# Antibody Fv edits at a basic surface of a DUF4890 protein

A helical arginine, touched by both chains of the starting antibody Fv, marked the binding site on a DUF4890 domain-containing protein from Sphingobacteriaceae. Around it lay lysine-rich helices, several aromatic side chains and a loop.

Target: MKRSFFLAGLLFMLSITMVSAQQKKAVFLHKQETMDAIGLDPEQQTKITALTKKSFADINKIRKDTELSDSEKKSKISKVYKKRQQDYEATLTADQLKKYNELKEAAKNQ

Starting Fv: VH: QVQLQQPGAELVQPGTSVRLSCKASGYTFTDHDMHWVKQRPGQGLEWIGEIDPGDDDTNYNEKFKTKATLTVDKSSSTAYMQLSSLTSEDSAVYYCTRFEDDTGSYIYWGQGTLVTVSA VL: DIQMTQSPASLSASVGETVTITCRASGNILNELAWYQQKQGKSPQLLVYNAKYLADGVPSRFSGSESGTQYSLKINSLQPEDFGSYYCQHTLFSPFTFGSGTKLELK

Nothing was measured in the laboratory: all structures and effects came from computational prediction. Each variant was compared with the parent, the best design up to that point. Antibody residues are labelled heavy or light and numbered sequentially along each chain; residues with no chain label are the target's.

## The light chain against the helices

The first edit was light E32→K in CDR-L1, where the glutamate had formed a salt bridge with target R63 and a hydrogen bond with Y81. Predicted affinity rose, and this variant became the parent. The lysine gave up the salt bridge but kept the bond to Y81 and also packed against it, while heavy D101 gained a hydrogen bond to N60. Laying a long side chain against the tyrosine may have been worth more than the charge pair.

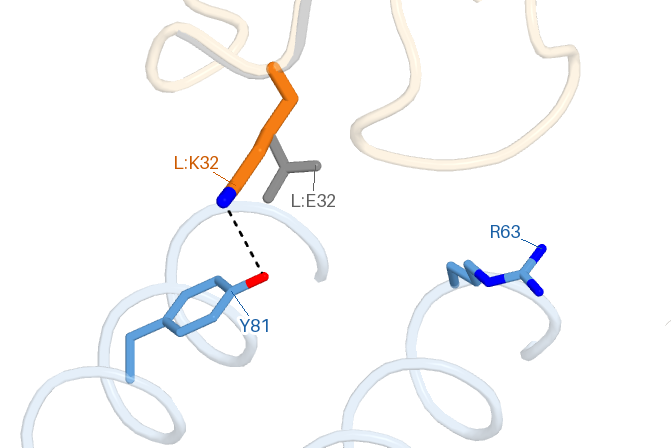
Light E32→K beside target R63 and Y81, with the old side chain gray, the new one orange and target residues blue, as in all close-ups. Each close-up shows one of several predicted models, with close polar atoms joined by dashes; the text goes by what most predictions agree on, which may be fewer bonds.

Light F93→Y added a hydroxyl to a CDR-L3 ring that rested against target R63, D70 and K73. The predicted effect was neutral, and the edit was not kept. Tyrosine touched the same residues, suggesting that the ring mattered more than its tip.

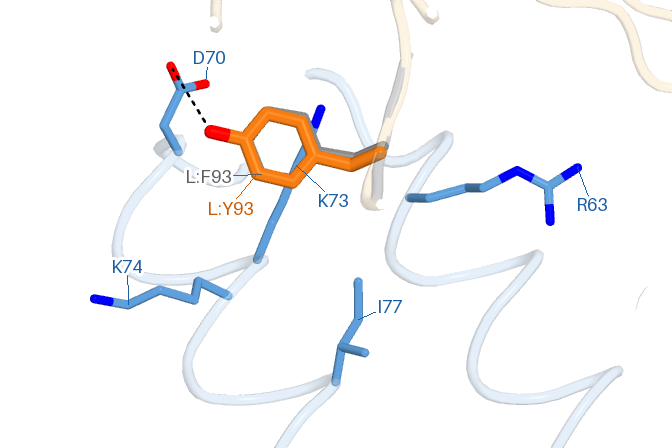
Light F93→Y with target R63, D70, K73, K74 and I77.

## CDR-H3 and the surrounding loops

Heavy D102, in CDR-H3, paired with target K31 and lay against F56 before the edit heavy D102→L. Predicted affinity held steady, so the parent stayed. Leucine lost the salt bridge but packed against both H30 and F56, and this nonpolar contact may have made up the difference.

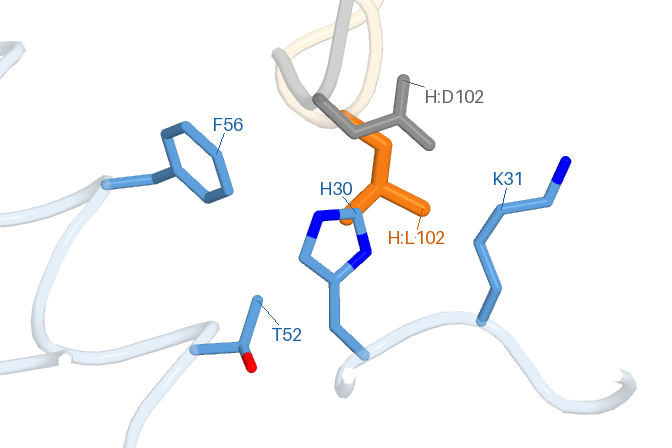
Heavy D102→L with target H30, K31, T52 and F56.

One variant combined heavy T103→L, at a CDR-H3 contact with target F28, and light S94→T, at a CDR-L3 hydrogen bond to the R63 backbone. Together they left predicted affinity essentially unchanged, and neither was retained. Each new side chain reproduced its predecessor's contact, so the added bulk apparently offered little.

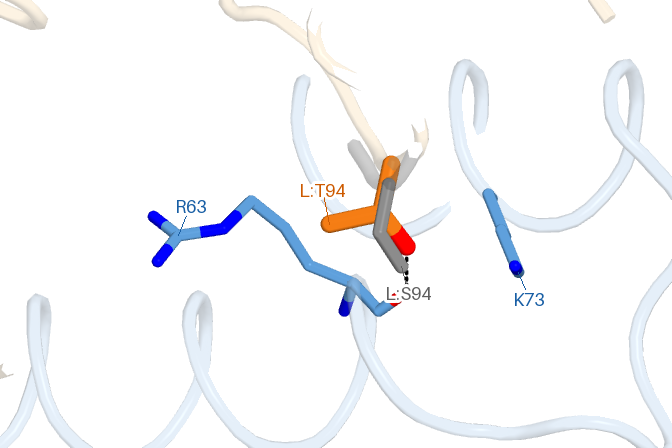
Light S94→T with target R63 and K73.

Light N28→Y replaced a CDR-L1 asparagine that touched target K74 and shared a backbone hydrogen bond with it. Predicted affinity was much the same, and the parent was unchanged. Tyrosine still leaned on K74 without the hydrogen bond, which therefore seemed dispensable.

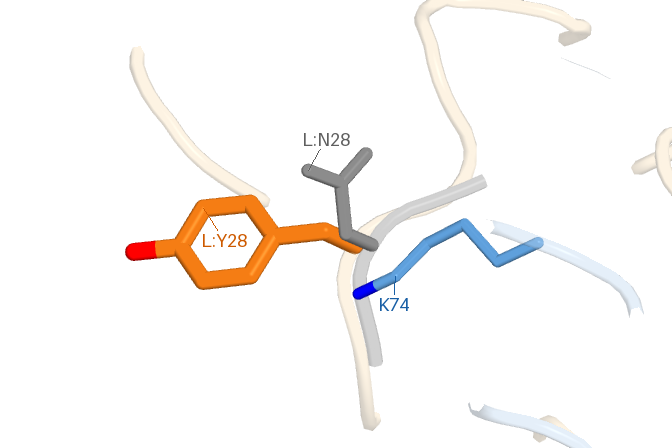
Light N28→Y with target K74.

Light F93→D put a carboxylate in place of the ring lying on target R63, D70 and K73. Predicted affinity fell sharply, and the edit was discarded. The model could not place the antibody reliably, leaving no contacts to interpret. Aspartate plausibly lacked the surface that phenylalanine and tyrosine offered to the long arginine and lysine side chains, and D70 may have repelled it.

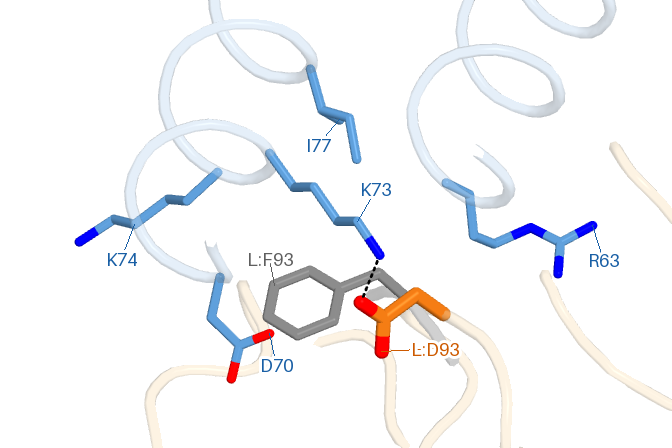
Light F93→D with target R63, D70, K73, K74 and I77.

Heavy D102→P was tested with light Y49→F. The aspartate had contacted target K31 and F56, and the framework tyrosine had covered A26 and F28. The predicted effect was strongly negative, and both were dropped. No dependable binding arrangement emerged. Proline might have distorted CDR-H3, or the tyrosine hydroxyl might have been needed, but the two could not be separated.

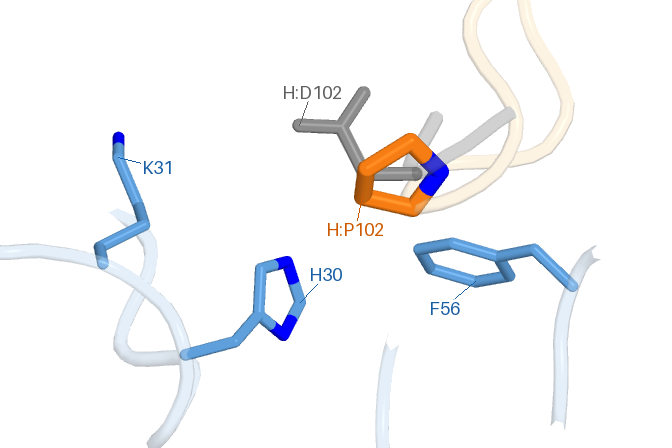
Heavy D102→P with target H30, K31 and F56.

## CDR-L2 and the target loop

Light Y53→L altered a CDR-L2 residue that stretched across target K24, K25 and A26. Predicted affinity was lower, so tyrosine stayed. Leucine reached only A26, and heavy T103 lost touch with F28. A broad ring probably covered this stretch of loop better than a shorter, branched side chain could.

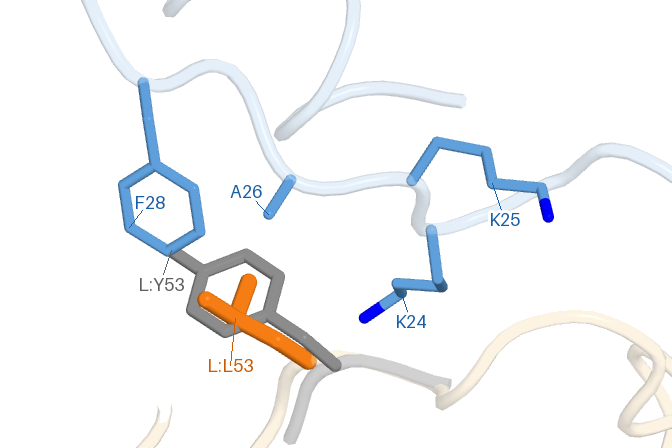
Light Y53→L with target K24, K25, A26 and F28.

## Contacts around the central helix and the site's edges

Heavy D101→T and light N28→W were introduced together. The CDR-H3 aspartate had packed against target F56 and hydrogen-bonded to N60, while the asparagine had engaged K74. Predicted affinity fell, and neither edit was carried forward. Threonine preserved both interactions and added I59, but tryptophan found no stable partner, and the salt bridge from heavy D102 to K31 disappeared. Any of these shifts could have contributed, so neither edit could be blamed alone.

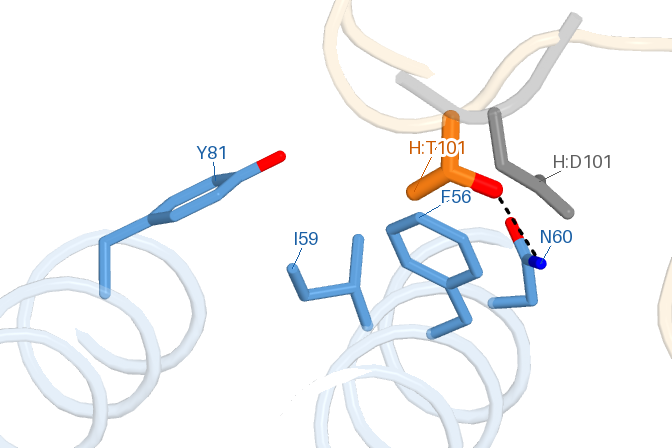
Heavy D101→T with target F56, I59, N60 and Y81.

Light F96→Y modified another CDR-L3 ring in contact with target R63. There was no appreciable predicted effect, and the parent stood. The ring stayed on R63, which lost its salt bridges to heavy D33 and heavy E50 but gained packing from heavy F99 and hydrogen bonds to the backbone of light T91 and light L92. These exchanges may have roughly cancelled.

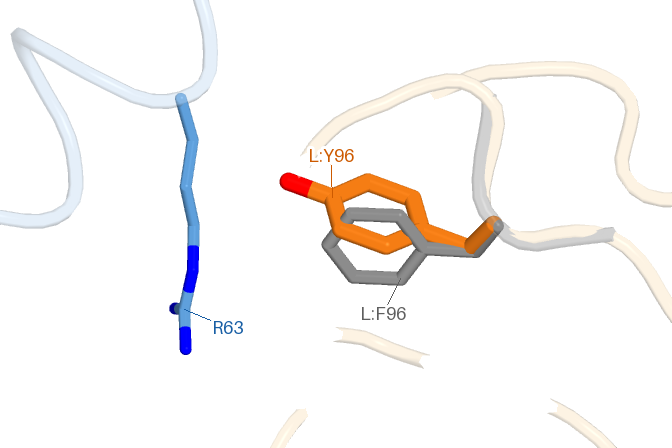
Light F96→Y with target R63.

Light L30→M, in CDR-L1, was paired with light L54→E, in CDR-L2. The first leucine had touched target K74, and the second had made a main-chain hydrogen bond with K24. Predicted affinity was higher, and both edits entered the parent. Methionine lay against S78, while glutamate kept the K24 bond and packed against Q23. Light A55 gained a backbone hydrogen bond to Q23, and heavy D102 engaged H30. An acid may have suited the lysine-rich loop, although it formed no salt bridge, and the gain could not be assigned to either edit.

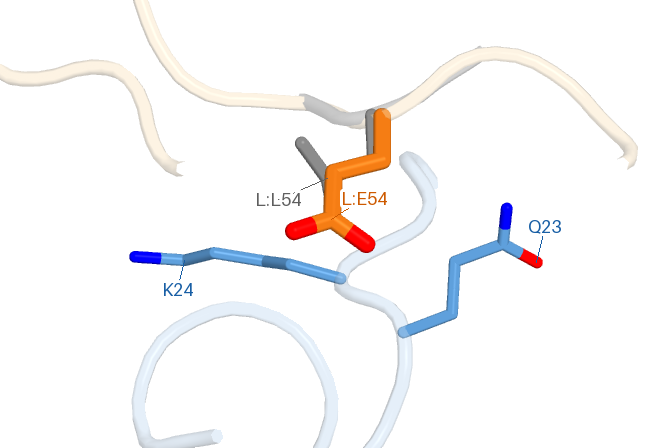
Light L54→E with target Q23 and K24.

Heavy D33→N and heavy D101→Y removed two acids at once: one in CDR-H1 that formed salt bridges with target R63 and K64, and one in CDR-H3 that rested on F56. The predicted effect was large and negative, and the parent was retained. Asparagine hydrogen-bonded to N60 instead, tyrosine packed against F56 and N60, and heavy E50 and heavy N59 no longer packed on K64. Lost charge pairing was a plausible cause, though the bulky tyrosine might also have displaced its neighbours.

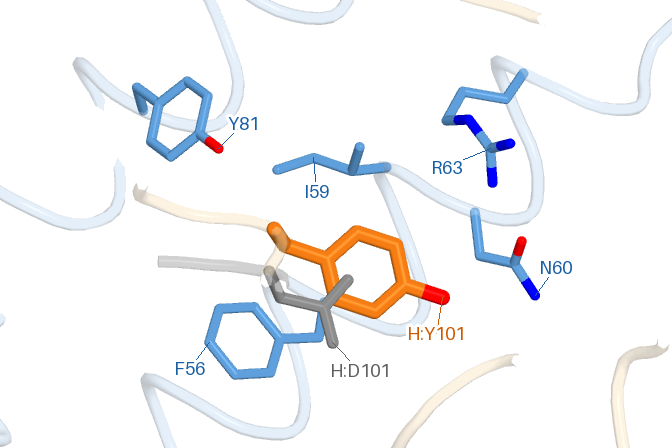
Heavy D101→Y with target F56, I59, N60, R63 and Y81.

Heavy F99→D exchanged a CDR-H3 ring lying against target R63 for an acid. Predicted affinity fell steeply, and the edit was rejected. The aspartate hardly reached R63 and formed no salt bridge. As at light F93, opposite charge appeared to be a poor substitute for an aromatic surface beside this arginine.

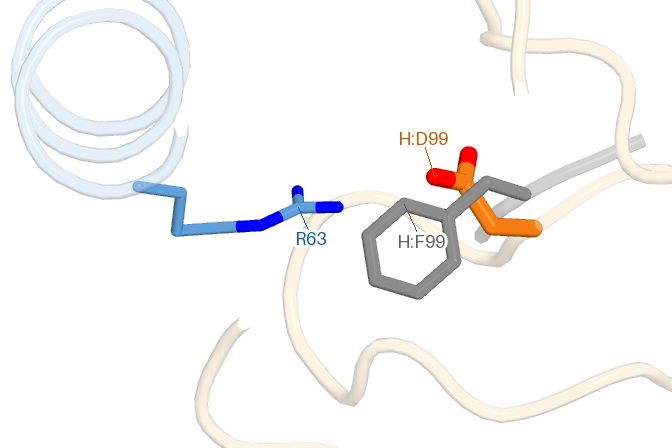
Heavy F99→D with target R63.

Heavy D102→A was combined with light G27→V. In this parent the aspartate hydrogen-bonded to and packed against target H30 and paired with K31, whereas the CDR-L1 glycine only grazed K74. Predicted affinity was far lower, and neither was kept. Alanine touched only F56, valine made no lasting contact, and heavy T103 and light Y49 lost interactions with the target loop. Alanine may have been too small to compensate as leucine had, but valine could also have strained CDR-L1.

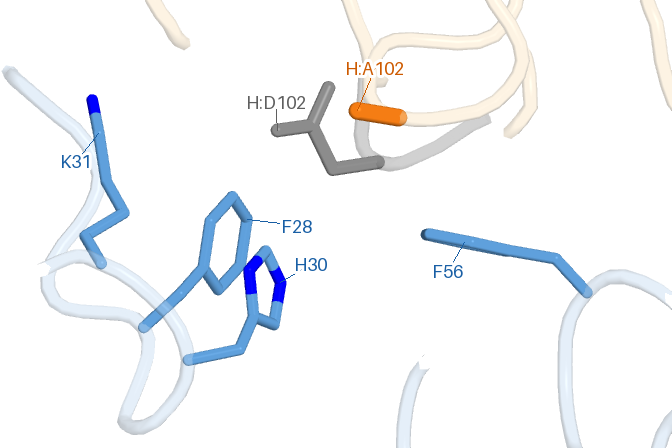
Heavy D102→A with target F28, H30, K31 and F56.

## CDR-L3 beside the arginine

Light F93→Y was tested again in the newer parent, where the ring contacted target K74 as well as R63, D70 and K73. Predicted affinity again stayed level, and phenylalanine remained. Tyrosine kept all but the K74 contact, consistent with either aromatic residue serving here.

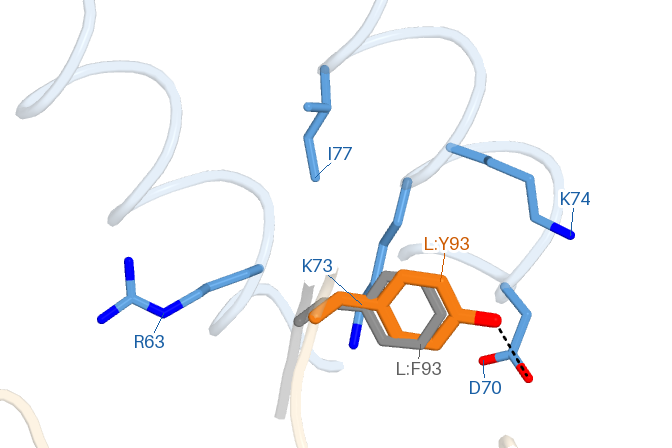
Light F93→Y with target R63, D70, K73, K74 and I77.

Light S94→N lengthened a CDR-L3 residue that, in this parent, only brushed target R63 and K73. The predicted effect was positive, and the edit was adopted. Asparagine bonded to R63 main chain to main chain, added a further hydrogen bond to it, and packed against R63 and K64. Heavy E50 also gained a salt bridge with K64. The amide probably supplied reach and hydrogen-bonding options that serine and threonine lacked.

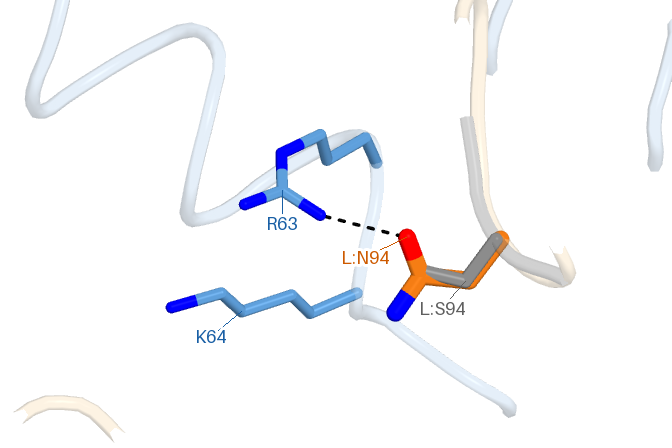
Light S94→N with target R63 and K64.

## The assembled interface

The best design carried light L30→M, light E32→K, light L54→E and light S94→N, with the heavy chain unaltered. Its predicted affinity was far higher than that of the starting Fv, and its interface was modelled with confidence.

Final Fv: VH: QVQLQQPGAELVQPGTSVRLSCKASGYTFTDHDMHWVKQRPGQGLEWIGEIDPGDDDTNYNEKFKTKATLTVDKSSSTAYMQLSSLTSEDSAVYYCTRFEDDTGSYIYWGQGTLVTVSA VL: DIQMTQSPASLSASVGETVTITCRASGNIMNKLAWYQQKQGKSPQLLVYNAKYEADGVPSRFSGSESGTQYSLKINSLQPEDFGSYYCQHTLFNPFTFGSGTKLELK

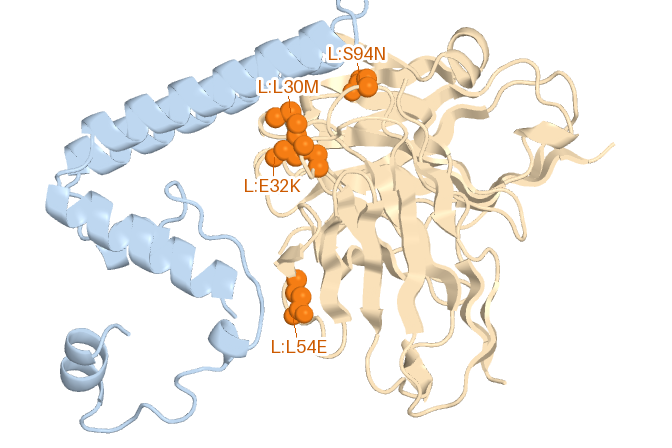
The whole final complex, with the target pale blue, the antibody pale orange and side chains that differ from the start as orange spheres.

The predictions favored surrounding target R63 and K64 with mixed chemistry: acids at heavy D33 and heavy E50, an amide at light N94, and aromatic rings at heavy F99, light F93 and light F96. On the neighbouring helix, they favored the long side chains of light K32 against Y81 and, as part of a paired edit, light M30 against I77 and S78. The target loop from Q23 to F28 was best served by the rings of light Y49 and light Y53, with light E54 and light D56 alongside. Near F56, H30 and K31, heavy D101 and heavy D102 completed the interface, and leucine was tolerated at the latter.

The predictions argued against replacing the rings at heavy F99 or light F93 with aspartate, or shrinking light Y53 to leucine. Less certainly, because the edits came in pairs, they disfavored neutralizing heavy D33, changing heavy D101, and placing proline or alanine at heavy D102. Despite the site's positive charge, the predictions favored acids only where they could reach a partner or flank the loop without sacrificing aromatic packing.